# Side-chain substitutions in a minibinder against TsaE

An arginine on a loop marked one end of the binding site on TsaE, the tRNA threonylcarbamoyladenosine biosynthesis protein from Carboxydothermus. It offered a partner both a positive charge and a long aliphatic stem. Beyond it lay a hydrophobic patch and then a glutamate on a helix.

Target sequence: MFLNSLQKEWGLMIEFISKEPEKTKKLGEYIGKNLPPGSIIILSGNLGAGKTLLVSGIVAGLGIKNRVKSPTFNLVHTYPGEKGNVNHFDLYRISASEFFALGMDEYFTDYDINLLEWGEKVAGELKKDYLKITLKNIAEGERKIKIESFGEKFKELMEALKKWS

Starting 70-residue minibinder: MTIEEQIEFVKRAQRKVLKIFELLLVLRDTLIEEGGKDSPEAQKAEKLIKQAFDIHVGLRAIYKQLEAKL

Predicted complex (target, then binder):
Amino acid sequence: MFLNSLQKEWGLMIEFISKEPEKTKKLGEYIGKNLPPGSIIILSGNLGAGKTLLVSGIVAGLGIKNRVKSPTFNLVHTYPGEKGNVNHFDLYRISASEFFALGMDEYFTDYDINLLEWGEKVAGELKKDYLKITLKNIAEGERKIKIESFGEKFKELMEALKKWS
Amino acid sequence: MTIEEQIEFVKRAQRKVLKIFELLLVLRDTLIEEGGKDSPEAQKAEKLIKQAFDIHVGLRAIYKQLEAKL
């Protein structure tokens, strides 16, 4: 029981080196095309690490044509889609307790995709499986991208990502 | 007005208050950067943030009470 909770919290891990911004966006597109419904994705990394560029790829991979920009002044922006909404959060300015008291977890439906920039703040209190993507600048235009699954929901996506390059 | 129409009014109010809350977060951070955390302006913004938060939580409670009548 306790071991099952630990195994669910840490599944698989993959690292990539993206040598140019286009590769980062293409990775996002591949993820978006292969996301299960109801996915929760936590995006972590310093300002300017490429979180919004990766999000733009994911949104494009989901077939959504809208221009993606950082929701710097908003907590959430919703992109309507045919198979459900894509909700793009920026949690930089709020606490985990504020997130839940405001009812923001009600966006986590069985169909909608939820992309949480600075989402590590709420990761420990999530009751659902999630994907965590950490971006770190290592040189101009180059990023280290770590993808970790938590729970079994993303097993097939993680196996597909092992083949991506 | 139907319960469903009352729920829609509450959801509209929630969306507007959330926007005010979002703007106040940005304003407070700007005021802290310019005049420090203890400036009168930053402290006033912090009070307004708590008030907007409380309004949104209250509207969410009303929404839940109305939803329970469906």

Nothing here was measured experimentally; all structures and binding effects were computational predictions.

On helix 1 of the starting binder, Asp29 formed a salt bridge with that arginine, target Arg93, while Leu25 and Val26 lay against it. Binder Phe21 covered the hydrophobic patch, and Lys19 and Glu22 met the target loop carrying Asn74 and Leu75. On helix 2, Phe53 and His56 rested on target Leu102, and Arg60 and Lys64 paired with target Glu106. Each variant was made from, and compared with, the best design so far, called the incumbent.

## F21N

With F21N, predicted affinity diminished versus the incumbent. Binder Phe21 had nestled among target Leu75, Ile94 and Leu102, and the variant could not be placed reliably on the target. A small polar amide was probably a poor replacement for a ring covering aliphatic side chains.

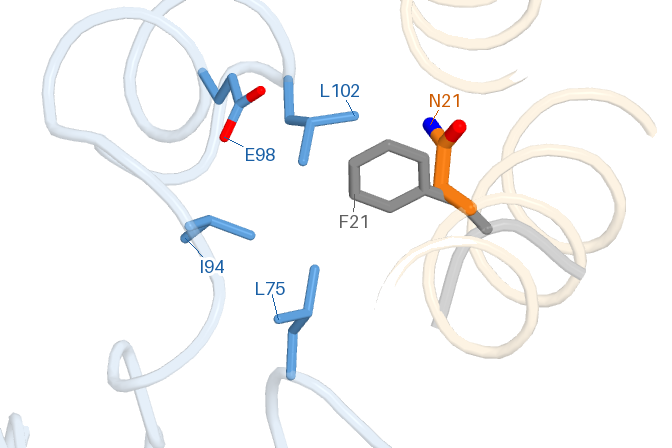
F21N is shown beside target Leu75, Ile94 and Leu102, with the old side chain gray, the new one orange and target residues blue. Throughout, dashed lines are the polar contacts of just the one model drawn; the text goes by what most predictions agree on, which may be fewer bonds.

## E22L+L25G

In the E22L+L25G variant, modelled recognition of the target was poorer, and no dependable binding geometry emerged. Binder Glu22 had touched target Asn74 and Leu75 and hydrogen-bonded to the Leu75 backbone, which a leucine side chain cannot do. Glycine removed the side chain that met target Arg93 and may have loosened the helix. Either substitution could have been responsible.

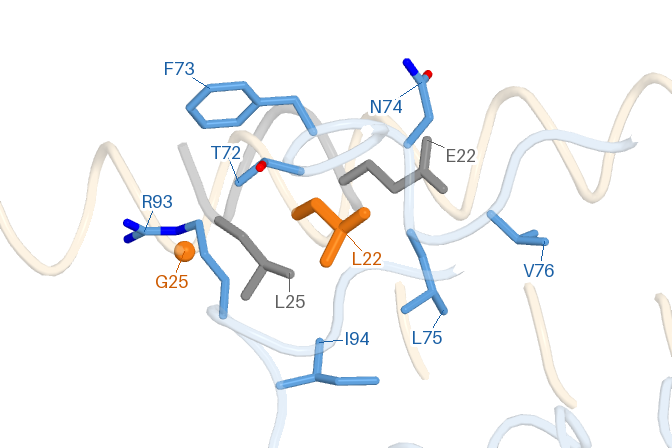
E22L+L25G is shown with target Asn74, Leu75, Arg93 and their neighbours.

## F53A

Upon F53A, the complex was predicted to form about as readily, and the incumbent stayed. Binder Phe53 had covered target Glu98, Ala101 and Leu102, whereas alanine only grazed Leu102. Binder Phe21 also lost target Leu75, and binder Arg60 lost target Gly103. New interactions may have compensated: binder Leu25 reached target Ile94, and binder Arg28 formed a hydrogen bond to the target Arg93 backbone and a salt bridge with Glu98.

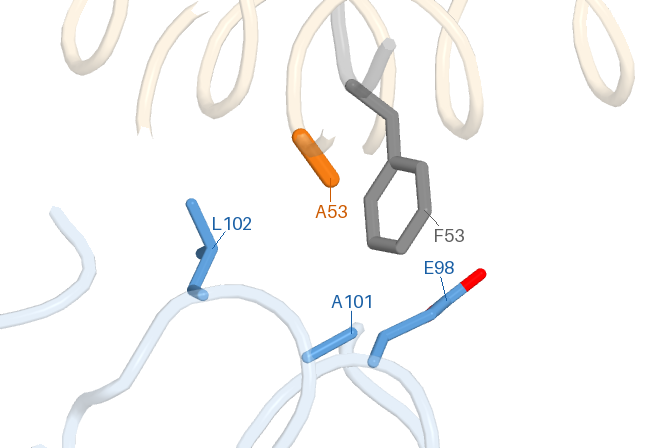
F53A is shown facing target Glu98, Ala101 and Leu102.

## R60A+K64R

With R60A+K64R, computed affinity fell below the incumbent's. Both original binder residues had formed salt bridges with target Glu106, and Arg60 had also lain against target Gly103. The variant's placement was uncertain. Losing a positive charge near the glutamate was a plausible cause, although the paired substitutions could not be judged separately.

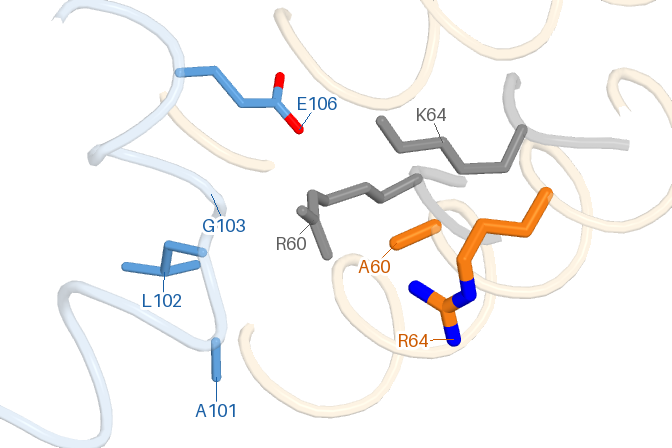
R60A+K64R is shown near target Leu102, Gly103 and Glu106.

## D29L

In the D29L variant, predicted recognition was poorer than in the incumbent. Leucine could not reproduce the salt bridge between binder Asp29 and target Arg93, and no reliable complex was obtained. The charge pair apparently mattered more than any hydrophobic surface leucine could offer.

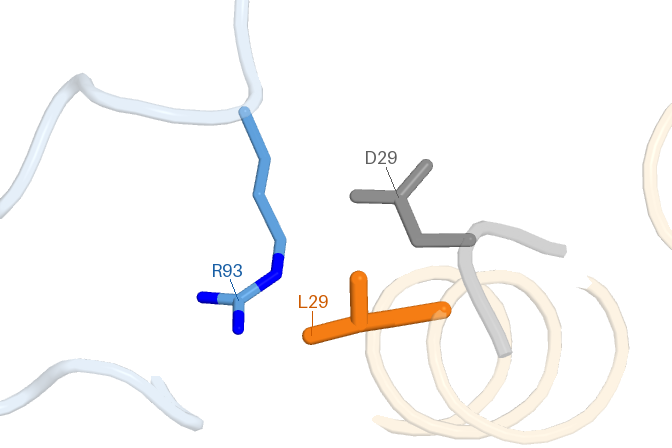
D29L is shown opposite target Arg93.

## V26Y

Upon V26Y, the modelled complex formed about as readily as before. Binder Val26 had contacted target Phe73 and Arg93, while tyrosine kept only Phe73. Contact between the aromatic rings may have offset the loss, but without a net gain the incumbent kept its valine.

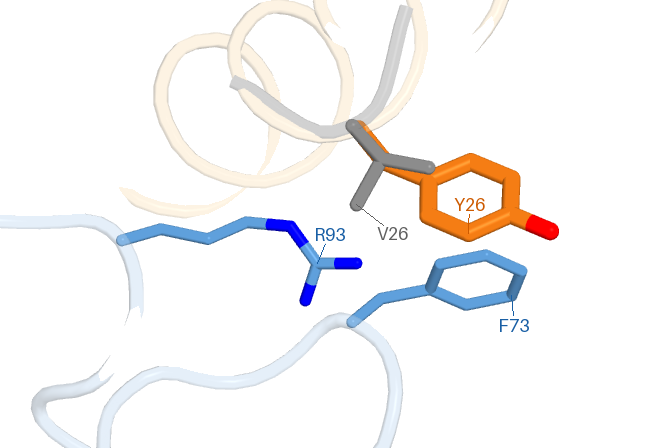
V26Y is shown with target Phe73 and Arg93.

## E22W

With E22W, predicted affinity was roughly retained. Tryptophan spread beyond target Asn74 and Leu75 to Thr72, Phe73, Asp90 and Arg93, and backbone hydrogen bonding shifted from Leu75 to Thr72 and Phe73. Target Leu75 gained binder Leu18 as a partner but lost Phe21. The broader footprint brought no clear advantage, and the substitution was not kept.

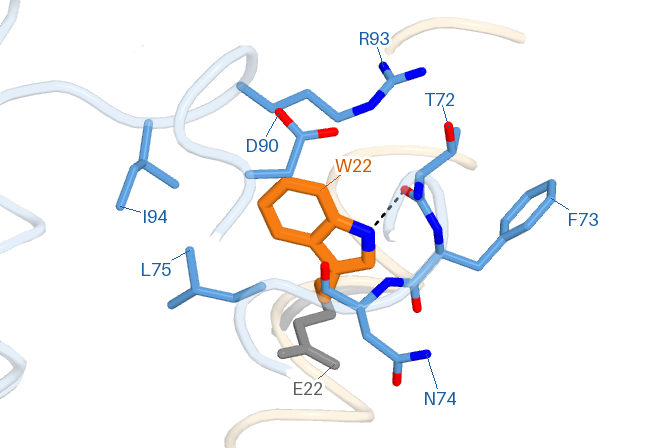
E22W is shown among target Thr72, Phe73, Asn74, Leu75, Asp90 and Arg93.

## F53H+H56I

In the F53H+H56I variant, computed recognition was poorer, with no trustworthy bound arrangement. Both original binder residues had rested on target Leu102, with Phe53 also covering Glu98 and Ala101. The tolerance of F53A cast some suspicion on H56I, but a polar histidine at position 53 could carry a cost that alanine did not, so the cause remained open.

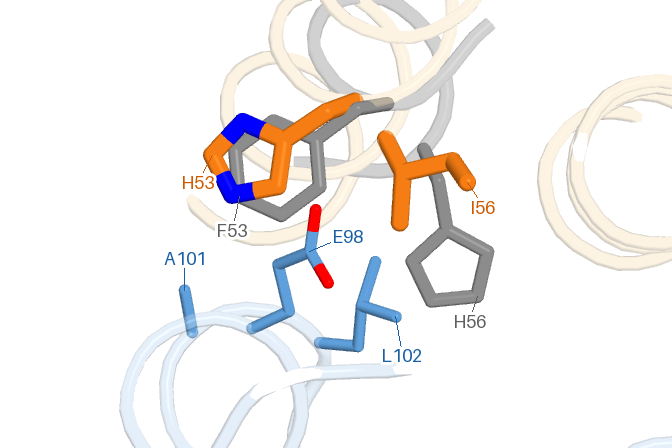
F53H+H56I is shown beside target Glu98, Ala101 and Leu102.

## D29A

Upon D29A, the complex was predicted to form less readily, and its geometry was unresolved. Alanine is small and suits a helix, so crowding was an unlikely explanation. As with leucine, the simplest inference was that target Arg93 had lost its carboxylate partner.

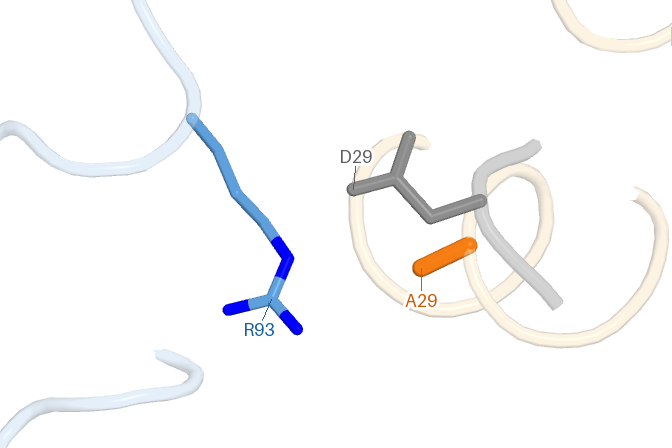
D29A is shown next to target Arg93.

## D29M

With D29M, expected affinity diminished versus the incumbent, which was still the starting design. Methionine is flexible enough to follow an arginine stem, yet this variant also lacked a well-defined bound position. Branched, small and flexible neutral residues had now all fared worse, pointing to the salt bridge with target Arg93 as the missing feature.

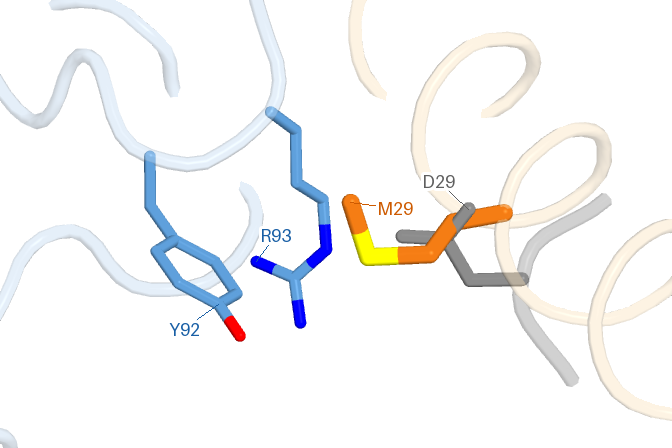
D29M is shown with target Tyr92 and Arg93.

## L23K+Y63R

In the L23K+Y63R variant, predicted recognition improved, and it became the incumbent. Neither binder Leu23 nor Tyr63 had made lasting contact with the target. Lys23 made none either, but Arg63 formed a salt bridge with target Glu106. That added charge pair was the likelier explanation, although a contribution from Lys23 could not be excluded. Both substitutions were carried forward.

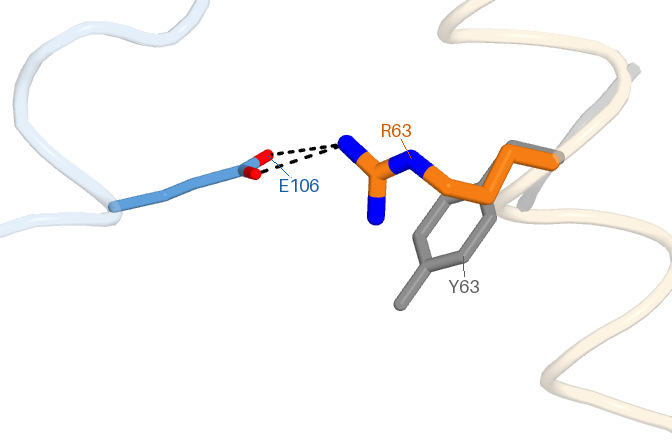
Y63R is shown facing target Glu106.

## Q65M

Upon Q65M, the computed complex formed about as readily as the new incumbent's. Neither glutamine nor methionine at this helix 2 position engaged the target consistently, which fitted the neutral result. Binder Gln65 stayed.

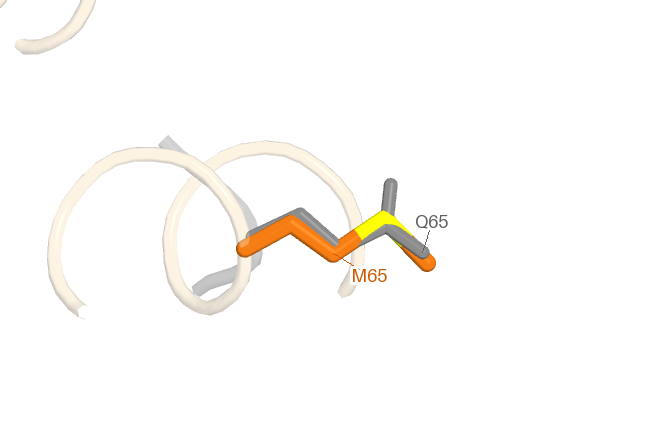
Q65M is shown with no target residue close enough to draw.

## R63K

With R63K, predicted affinity diminished, even though lysine preserved the salt bridge with target Glu106. Charge alone therefore did not explain the preference at binder position 63. Arginine's longer reach and flat guanidinium group may have given it better hydrogen-bonding geometry against the carboxylate.

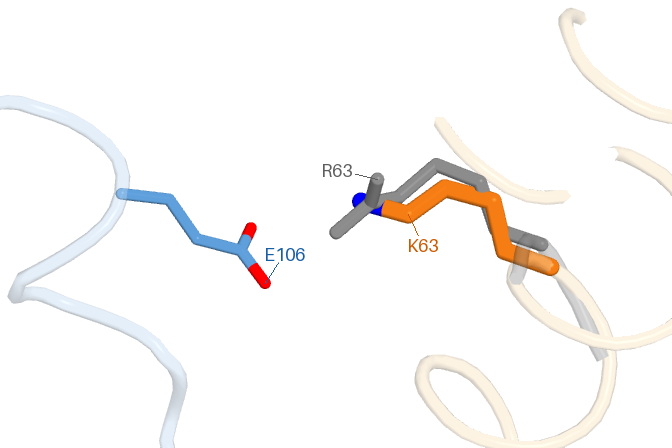
R63K is shown opposite target Glu106.

## I49V

In the I49V variant, modelled recognition improved over the incumbent, and the substitution was carried forward. Neither isoleucine nor valine at this helix 2 position made persistent contact with the target, so the contacts did not explain the gain. The smaller side chain may have altered how the binder's own helices fitted together.

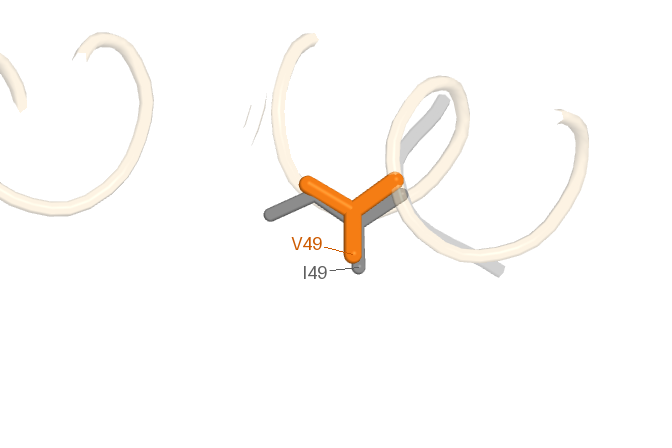
I49V is shown on the binder, with no target residue near enough to include.

## E22D

Upon E22D, the complex was expected to form about as readily, and the incumbent was unchanged. The shorter aspartate still touched target Asn74 and Leu75 and kept the hydrogen bond to the Leu75 backbone, while binder Leu18 gained contact with Leu75. The length of the acidic side chain seemed to matter little.

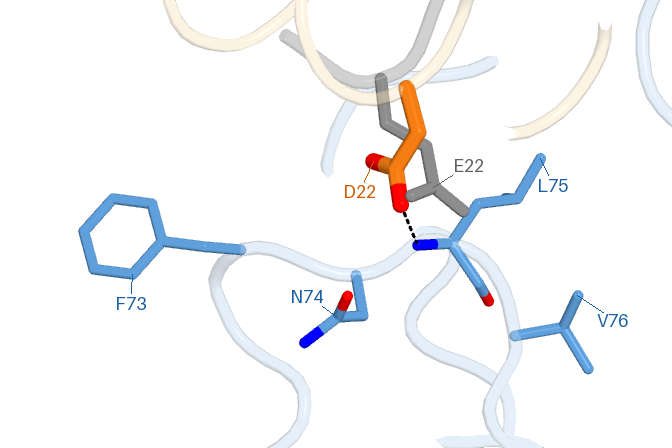
E22D is shown along target Phe73, Asn74, Leu75 and Val76.

## R60Y

With R60Y, computed affinity dropped below the incumbent's. Tyrosine kept the contact with target Gly103 and leaned against Glu106, but offered that glutamate a neutral hydrogen bond in place of a salt bridge. Together with R60A+K64R, this suggested that binder position 60 was best served by a positive charge.

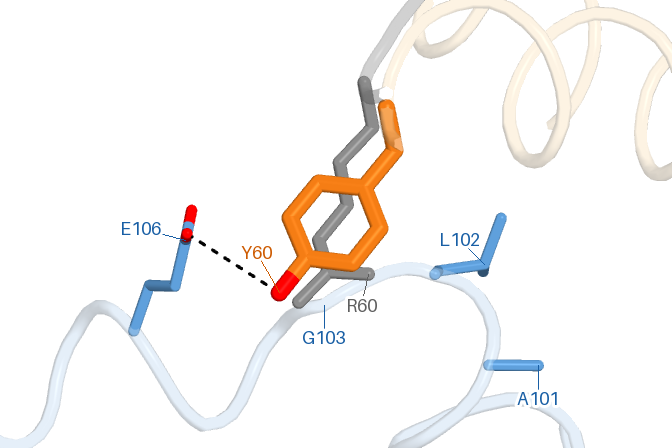
R60Y is shown near target Ala101, Leu102, Gly103 and Glu106.

## V57S

In the V57S variant, predicted recognition was poorer. In the incumbent, binder Val57 sat against target Ala101, which serine scarcely reached. A smaller, polar side chain probably weakened this hydrophobic contact, and it may also have supported helix 2 less well.

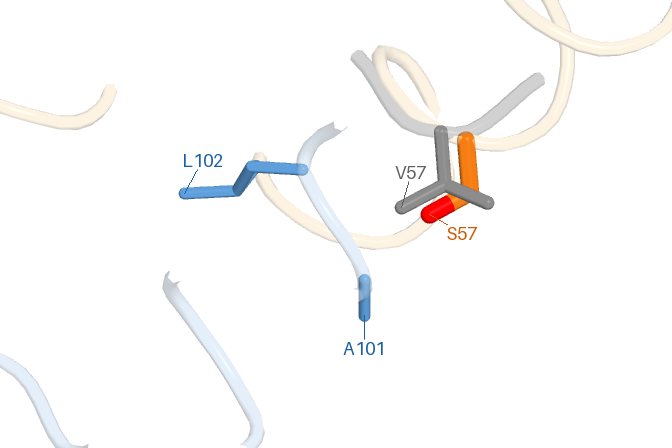
V57S is shown beside target Ala101 and Leu102.

## L25Y

Upon L25Y, the modelled complex formed far less readily. Like leucine, tyrosine lay against target Arg93, and it added hydrogen bonds to the Arg93 backbone and to target Glu98. However, binder Phe21 lost its contact with target Ile94. The bulkier ring may have disturbed the hydrophobic centre of the interface, a cost that hydrogen bonds competing with water would be unlikely to repay.

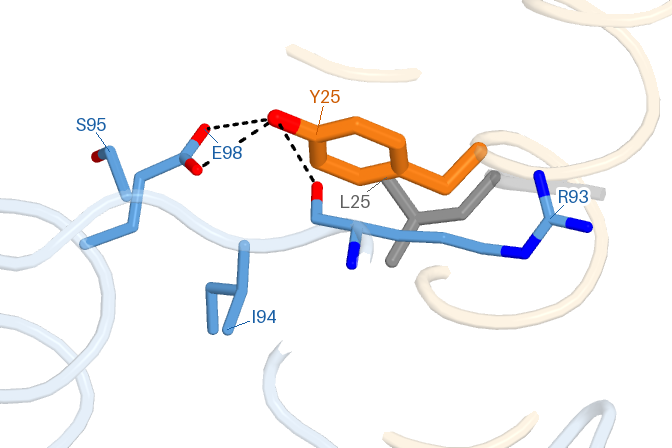
L25Y is shown with target Arg93, Ile94, Ser95 and Glu98.

## E22A

With E22A, predicted affinity improved over the incumbent, and the substitution was kept. Alanine gave up the hydrogen bond to the target Leu75 backbone but still touched Asn74 and Leu75. Meanwhile, binder Leu18 reached target Leu75, and binder Lys23 hydrogen-bonded to target Asn74.

The Leu18 contact had also appeared with E22W and E22D without a clear benefit, so it was unlikely to be the whole explanation. A small, helix-favoring residue may have spared the cost of partly burying a charge while leaving Lys23 free to meet the loop.

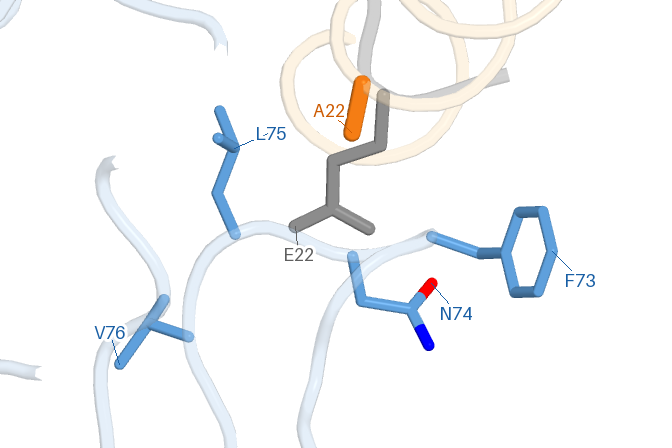
E22A is shown against target Phe73, Asn74, Leu75 and Val76.

## The final design and what TsaE wants from a binder

The best design combined E22A+L23K+I49V+Y63R. It was predicted to bind far better than the start, with a confidently modelled interface.

Final sequence: MTIEEQIEFVKRAQRKVLKIFAKLLVLRDTLIEEGGKDSPEAQKAEKLVKQAFDIHVGLRAIRKQLEAKL

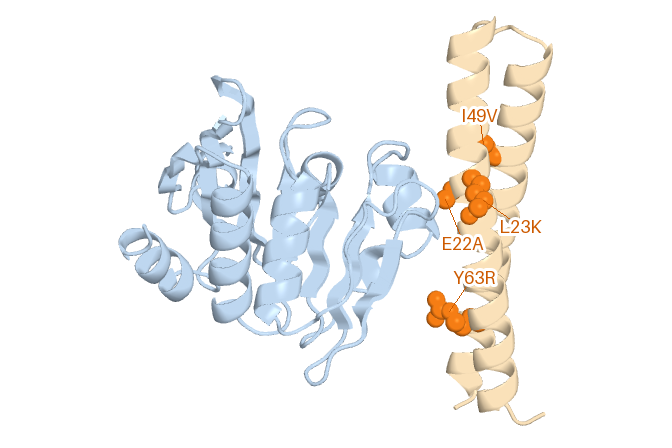
The whole final complex is shown with the target pale blue, the binder pale orange and the side chains that differ from the start as orange spheres.

The predictions favored a hydrophobic centre flanked by complementary charges. In the centre, they favored an aromatic ring at binder position 21 against target Leu75, Ile94 and Leu102, and a nonpolar valine at 57. Binder Phe53 and His56 also covered Leu102, although position 53 tolerated alanine. At one end, target Arg93 was best matched by a carboxylate at binder position 29 and leucine at 25, with valine or tyrosine acceptable at 26. At the other, target Glu106 was best matched by arginines at binder positions 60 and 63.

Along the target's Asn74 and Leu75 loop, the models accepted varied side chains at binder position 22 but preferred alanine, with Lys23 beside it as a hydrogen-bond donor. Away from the interface, they preferred valine to isoleucine at 49. They argued against neutral residues at 29, small polar residues at 21 or 57, replacement of either arginine facing Glu106 and, most strongly, a bulky tyrosine at 25.